Client: What surface does this minibinder cover on its target, a TRASH domain-containing protein from Cyanophyceae?

Consultant: It lies along an exposed strand and a neighboring helix, and reaches a nearby loop. The surface offers hydrophobic side chains, open backbone groups and several charges. Every structure here is predicted, and each effect on binding comes from a calculation rather than a measurement.

Client: The target sequence is: MNQKVEVVCDYCHKQFMRSISKYNQDVKKGWRQFCSKECHWLSQNKRKQVICAYCGNSFIKEEVQIKKTKNNFCSRSCSASYSNQNKTKGNRRSKLEIWLESQLSIFYPALEIHYNRKDTINAELDIYIPALNLAIELNGIFHYEPIYGAEKLSQIQNNDERKVQTCLEKGIELCIIDTSFFTYFKVDKAQKYLQIVTKIIDNKLAHLKI

The starting binder, of 73 residues, is: SRLEREMRRYLREIARLGDRARRAYYGFEDLYLEANTLYNEAYLFARRAITAEAVEKYRRTAELFQEIIERAR

The predicted pose of the binder on its target:
Amino acid sequence: MNQKVEVVCDYCHKQFMRSISKYNQDVKKGWRQFCSKECHWLSQNKRKQVICAYCGNSFIKEEVQIKKTKNNFCSRSCSASYSNQNKTKGNRRSKLEIWLESQLSIFYPALEIHYNRKDTINAELDIYIPALNLAIELNGIFHYEPIYGAEKLSQIQNNDERKVQTCLEKGIELCIIDTSFFTYFKVDKAQKYLQIVTKIIDNKLAHLKI
Amino acid sequence: SRLEREMRRYLREIARLGDRARRAYYGFEDLYLEANTLYNEAYLFARRAITAEAVEKYRRTAELFQEIIERAR
Repeated sequence: MNQKVEVVCDYCHKQFMRSISKYNQDVKKGWRQFCSKECHWLSQNKRKQVICAYCGNSFIKEEVQIKKTKNNFCSRSCSASYSNQNKTKGNRRSKLEIWLESQLSIFYPALEIHYNRKDTINAELDIYIPALNLAIELNGIFHYEPIYGAEKLSQIQNNDERKVQTCLEKGIELCIIDTSFFTYFKVDKAQKYLQIVTKIIDNKLAHLKI
Repeated sequence: SRLEREMRRYLREIARLGDRARRAYYGFEDLYLEANTLYNEAYLFARRAITAEAVEKYRRTAELFQEIIERAR
């Protein structure tokens, strides 16, 4: 009966069983351990230094993976940052924000509603309704996760704190809606956020006897 | 006052539980959105006056966050 020993694959790092005789031969010859012919073949793939398309740092990636995409990123944060580069040409609004604006214009045709303006508090407010002294912020994942790195997250959160303080000083009621779970636009998901926004607005309207 | 002390207690609970409830988000997005809504409603009421209704909305917010954390285990 061949005795076996548990070994870790040098490519995929999964545990597998190898006969003691073959293991001793591999060690004697200085060979790496692979759980399959596929892992052995993949370990022989050329690895190259590549440049992150966003931050410019070099990192190591398998040549076959490099060829699968036009751009390579050293982290998910850099990938997200690259996707957001188009913000250099003005205010980029999410599909949810654009859709909410269209719906609110239908639901509240008599209300003046300002979108993504900076002139009220010298910082951007996603939704501002002057007649109600009401601001509503739609805070996505960038307000809660270090997608652009820890320093950028801290900067965003400091800006959020300043907004809260400025709104308080100006008598503006600021409601914050966490939209980090809204990862792609679908109308049935967007309706949930519309219901929240309309509930907030209707509450304010009821207290102003309008 | 008694309502103000109760409100501050629930606000501390909300702060303690909020980040944990948000991280436990998978499968509980609707509950989290409900808690966020109650928090904003309580805030709007409390800006005018600290009423029993506003305090109850804060209490319910903390309760929903706790439920998310417990069910996510």

Taking the best design so far as the template for each trial, how does D30W fare?

Consultant: Asp30, on the binder's second helix, forms a salt bridge with target Lys192. With tryptophan, predicted binding is reduced. The variant cannot be placed reliably, so its contacts are unknown, but a bulky ring may suit this polar spot poorly.

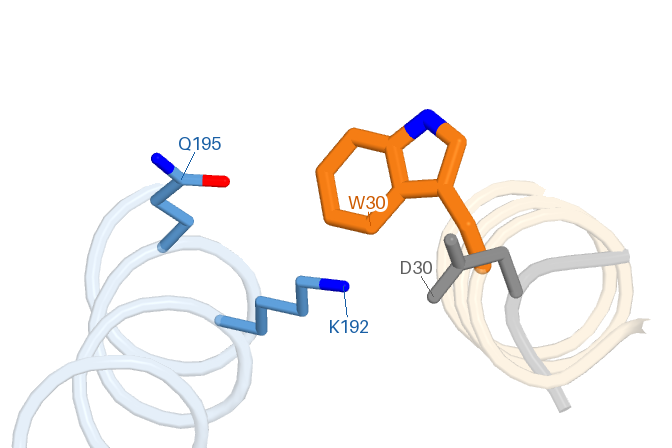
D30W beside target Lys192 and Gln195, with the old side chain gray, the new one orange and target residues blue. In every panel, a dashed line is a polar contact in that particular model; the text goes by what most predictions agree on, which may be fewer bonds.

Client: What about Y25A, on the binder's first helix?

Consultant: Tyr25 rests against target Phe181. Predicted binding is improved, and this variant becomes the template. Ala25 still touches Phe181, which suggests that a methyl group is enough here and fits more easily than a large ring.

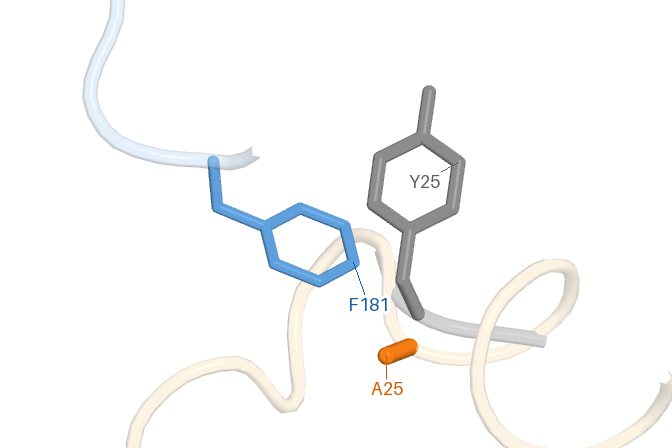
Y25A beside target Phe181.

Client: And L33Y, on the second helix?

Consultant: Binder Leu33 nestles against Tyr193 and Ile196 on the target helix. The change is computed to be strongly unfavorable, so leucine stays. No dependable arrangement emerges; tyrosine's rigid ring is probably too large for the space.

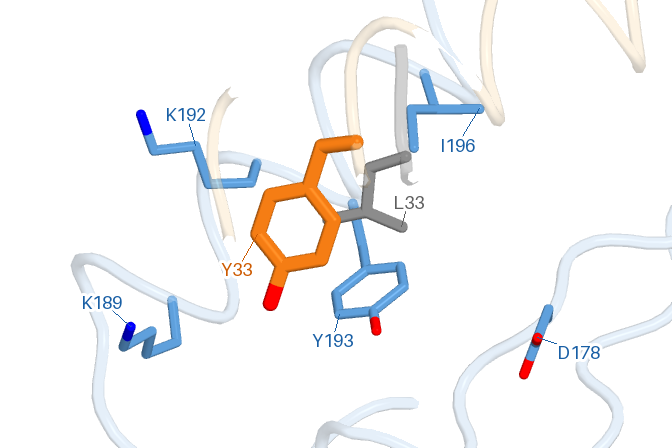
L33Y with target residues including Lys192, Tyr193 and Ile196.

Client: What does R48Y do?

Consultant: Binder Arg48 lies against target His207 and hydrogen bonds to it, while sitting near the like charge of target Lys204. Predicted binding is greatly reduced, and the position of the variant is uncertain. Losing arginine's flexible reach to the histidine may cost more than relieving the repulsion gains.

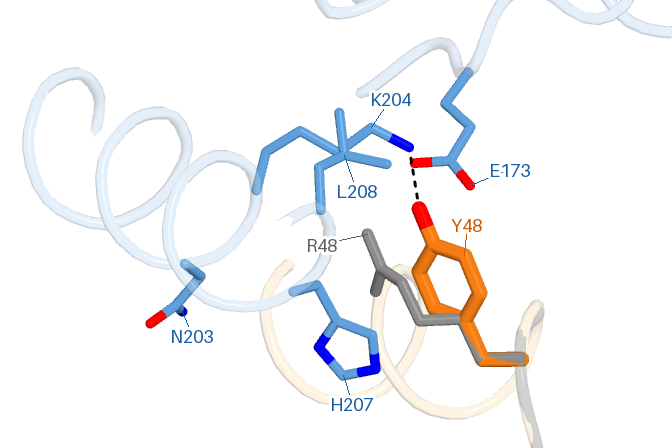
R48Y with target residues including Asn203, Lys204 and His207.

Client: Back on the first helix, how does R22N compare?

Consultant: Binder Arg22 leans on target Tyr144 and Phe181 and makes a salt bridge with target Glu145. Asparagine is computed to be highly unfavorable. Its contacts cannot be assigned, but it has neither arginine's length nor its positive charge, and either loss could matter.

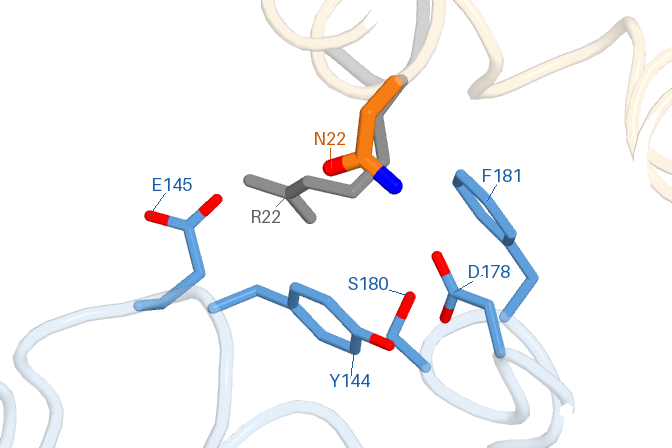
R22N laid onto the template's pose, near target Tyr144, Glu145 and Phe181.

Client: What happens with N36H?

Consultant: Binder Asn36 hydrogen bonds to the backbone of Ile176 and Asp178 in the target strand. Predicted binding is reduced, so asparagine stays. His36 keeps those bonds and adds packing against target Ile177 and Asp178. Elsewhere, binder Glu41 gains a salt bridge to target Lys199, while binder Asn40 loses contact with target Cys175. The ring may shift the fit along the strand, though the contacts do not clearly explain the result.

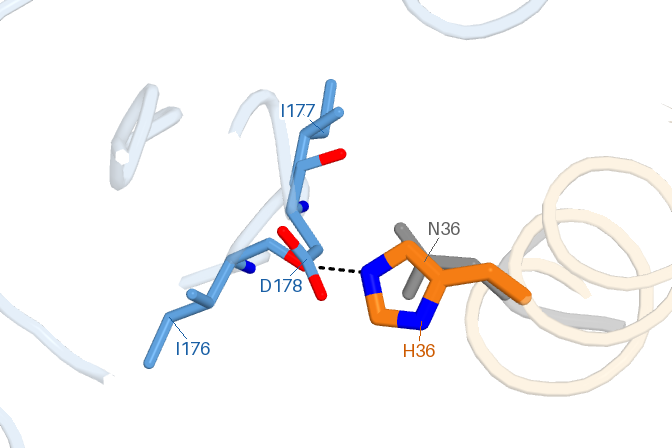
N36H beside target Ile176, Ile177 and Asp178.

Client: How about R22V?

Consultant: This removes the binder arginine that spans target Tyr144, Glu145 and Phe181. Predicted binding is sharply reduced, with no trustworthy model of the complex. A short, branched hydrophobic group apparently cannot stand in for a long charged one, and valine also tends to suit helices less well.

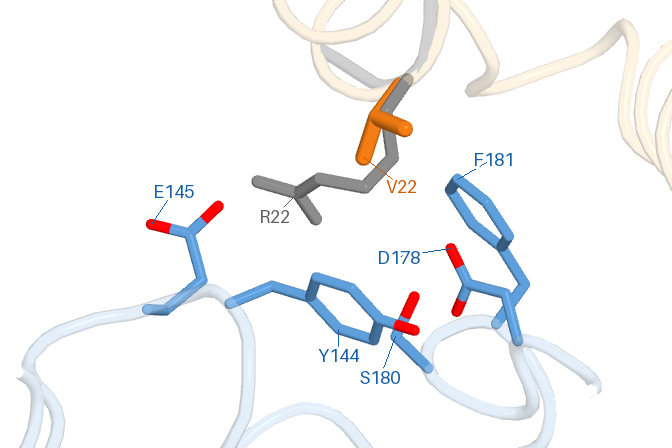
R22V superimposed on the template's pose, near target Tyr144, Glu145 and Phe181.

Client: And F45Y, on the second helix?

Consultant: In the template, binder Phe45 only grazes target Asn203. Predicted binding is essentially unchanged, and the change is not kept. Tyr45 settles against target His207, but that contact seems to bring little net benefit.

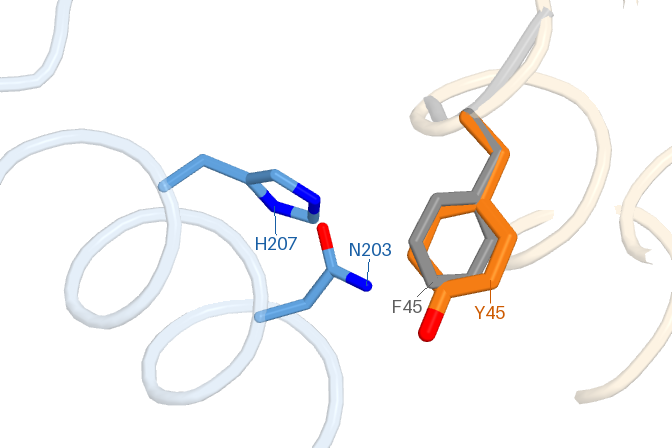
F45Y beside target Asn203 and His207.

Client: What comes of R22E?

Consultant: It reverses the charge of binder Arg22, which pairs with target Glu145 and touches Tyr144 and Phe181. The change is computed to be very unfavorable. The bound geometry is unresolved, but glutamate would plausibly turn an attraction to Glu145 into a repulsion.

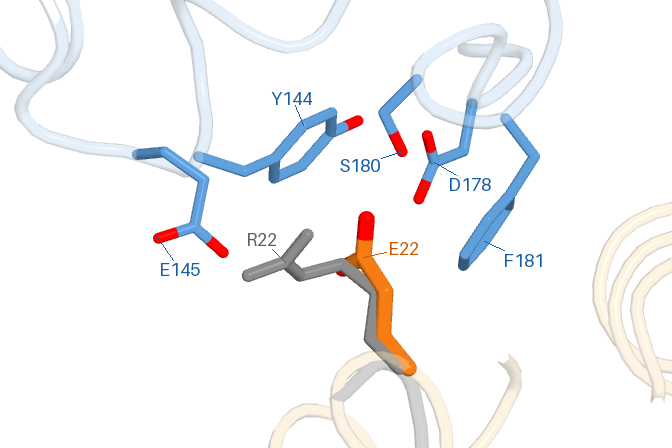
R22E laid onto the template's pose, near target Tyr144, Glu145, Asp178 and Phe181.

Client: How does Y26W do, in the loop between the binder's helices?

Consultant: Tyr26 sits against target Phe181. This trial leaves predicted binding about unchanged, so tyrosine remains. Trp26 meets the same residue, and its extra ring area apparently adds little.

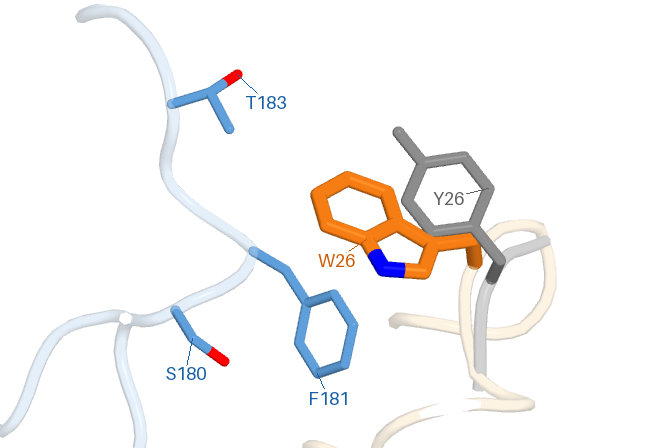
Y26W beside target Ser180, Phe181 and Thr183.

Client: What about L33F?

Consultant: It replaces the binder leucine that contacts target Tyr193 and Ile196. Predicted binding is greatly reduced, and no clear placement results. Phenylalanine lacks tyrosine's hydroxyl yet also fares badly, which points to the ring's size and shape as the likely problem.

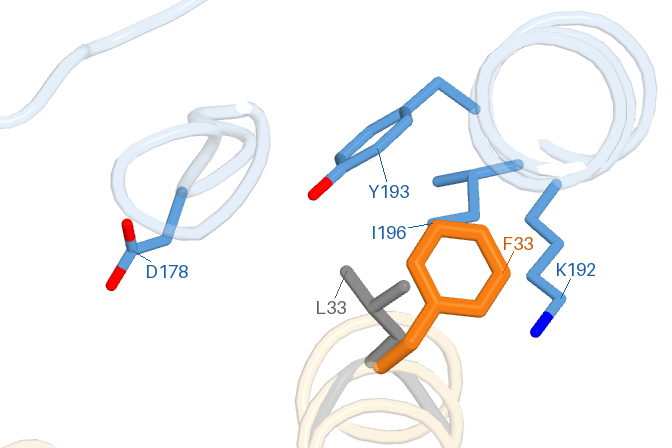
L33F overlaid on the template's pose, near target Asp178, Lys192, Tyr193 and Ile196.

Client: And F45D?

Consultant: Binder Phe45 makes only glancing contact with target Asn203. Predicted binding is greatly improved, and the template now carries Y25A and F45D. Asp45 hydrogen bonds to Asn203, and binder Arg48 no longer sits close to target Lys204. A small polar group probably serves this site better than an underused ring, and its negative charge may ease the local crowding of positive charges.

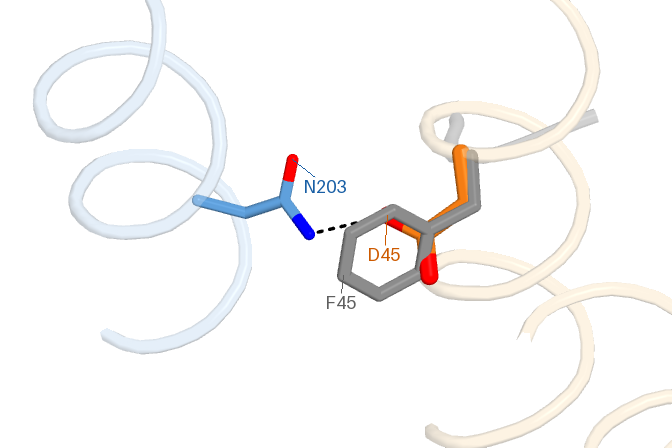
F45D beside target Asn203.

Client: On that template, what does Y26P do?

Consultant: Binder Tyr26 now just brushes target Phe181. Predicted binding is effectively unchanged, and the template stays. Pro26 does pack against Phe181. With tyrosine, tryptophan and proline faring alike, this loop position looks tolerant.

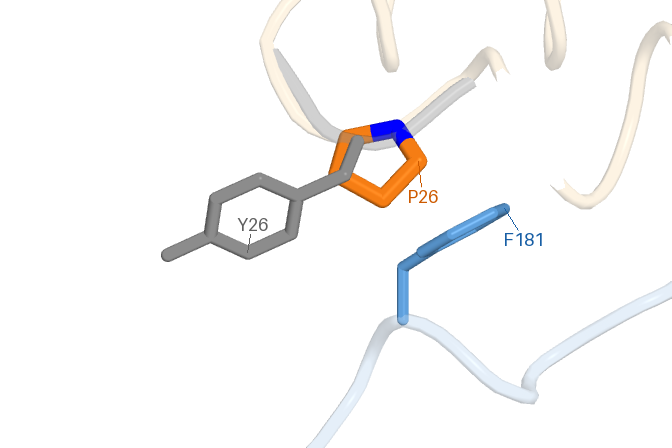
Y26P beside target Phe181.

Client: How does R22E fare in this background?

Consultant: Here binder Arg22 touches target Tyr144 and keeps its salt bridge to Glu145. Once again predicted binding is severely reduced, without a reliable bound structure. The gain at binder position 45 does not seem to make a negative charge acceptable here.

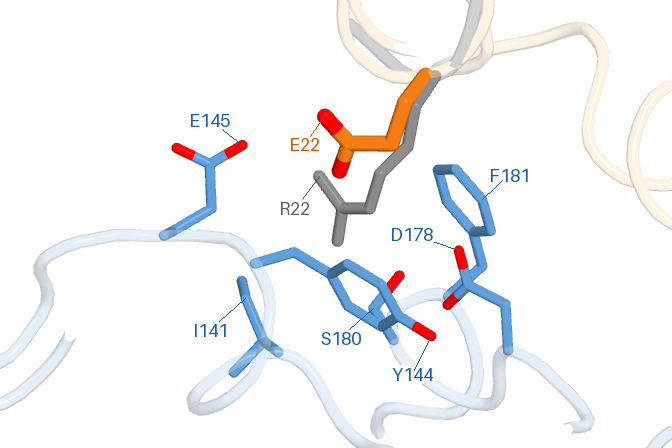
R22E laid onto the template's pose, near target Ile141, Tyr144 and Glu145.

Client: And R22Q?

Consultant: The same binder contacts with target Tyr144 and Glu145 are at stake. Glutamine is computed to be strongly unfavorable, and where it would sit is unclear. It is fairly long, polar and comfortable in helices, so the result suggests that arginine's charge or its flat guanidinium tip is what counts.

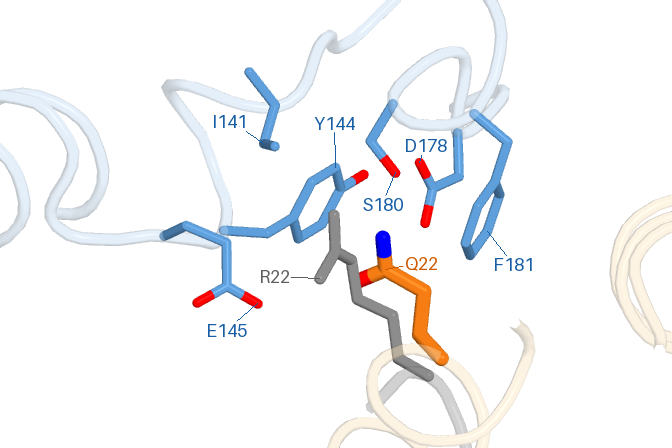
R22Q superimposed on the template's pose, near target Ile141, Tyr144 and Glu145.

Client: What is the effect of D30N?

Consultant: Binder Asp30 still forms its salt bridge with target Lys192. Predicted binding is about unchanged, so aspartate is retained. Asn30 hydrogen bonds to the same lysine. Set beside D30W, this implies that a small polar side chain matters more than the charge itself.

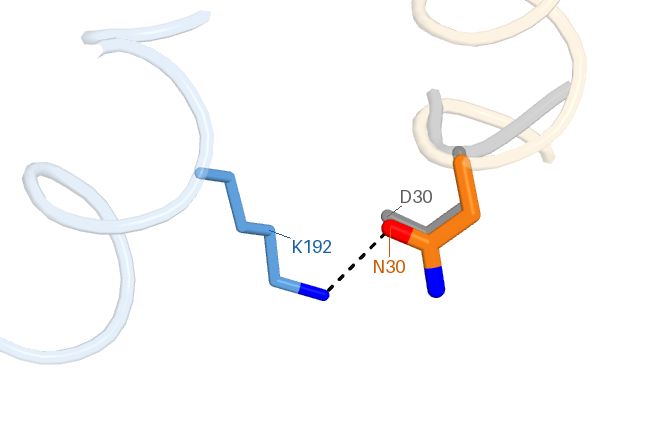
D30N beside target Lys192.

Client: How about E41L?

Consultant: Glu41, on the binder's second helix, scarcely reaches target Lys199 and Asn203 in this template. The change is computed to be favorable and is carried forward. Leu41 lies against target Lys199, Ile200 and Asn203, and binder Thr37 gains contact with target Ile196. Leucine probably covers the isoleucine and the lysine's hydrocarbon stem better, letting the helices fit more snugly.

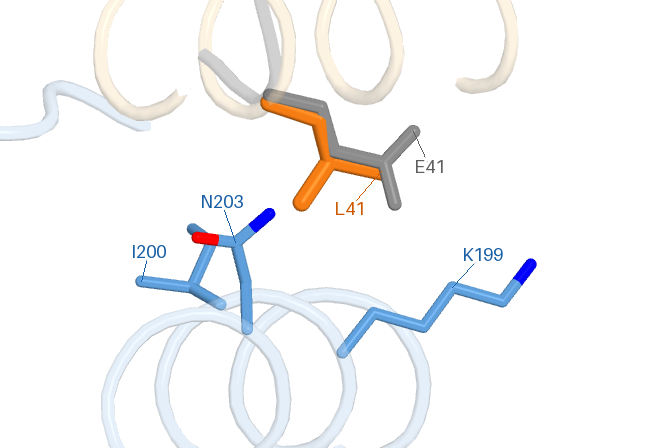
E41L beside target Lys199, Ile200 and Asn203.

Client: Which design is best overall?

Consultant: The one combining Y25A, E41L and F45D. Its predicted binding is greatly improved over the start, and its interface is modelled with confidence. Its sequence is: SRLEREMRRYLREIARLGDRARRAAYGFEDLYLEANTLYNLAYLDARRAITAEAVEKYRRTAELFQEIIERAR

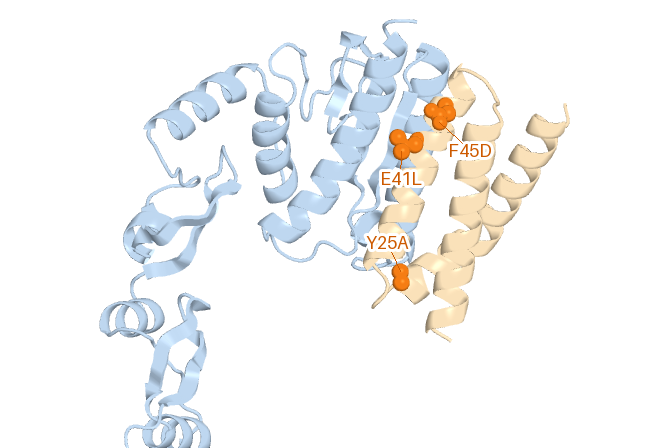
The final complex, with the target pale blue, the binder pale orange and the side chains changed by Y25A, E41L and F45D as orange spheres.

Client: So what does this target want from a binder?

Consultant: The predictions favor a helix that offers polar groups to the target strand and aliphatic ones to the target helix. Along the strand, binder Asn36 and Asn40 hydrogen bond to the backbone, Tyr32 bonds to target Asp178, and Arg47 pairs with target Glu173. Of these, only position 36 is varied, and asparagine is preferred to histidine. Along the target helix, binder Leu33, Thr37, Leu41 and Leu44 cover the patch around target Tyr193, Ile196 and Ile200, with the trials supporting leucine at 33 and 41.

Around that core, the predictions favor arginine at binder position 22, against target Tyr144, although its salt bridge to Glu145 is absent from the final model. They also favor arginine at 48 beside target His207, aspartate at 45 facing target Asn203, alanine at 25 against target Phe181, and a small polar residue at 30 near target Lys192. Binder position 26 allows some freedom.

The choices they disfavor in the binder are aromatic rings at 30, 33, 45 and 48, tyrosine at 25, and shorter neutral or acidic replacements for Arg22.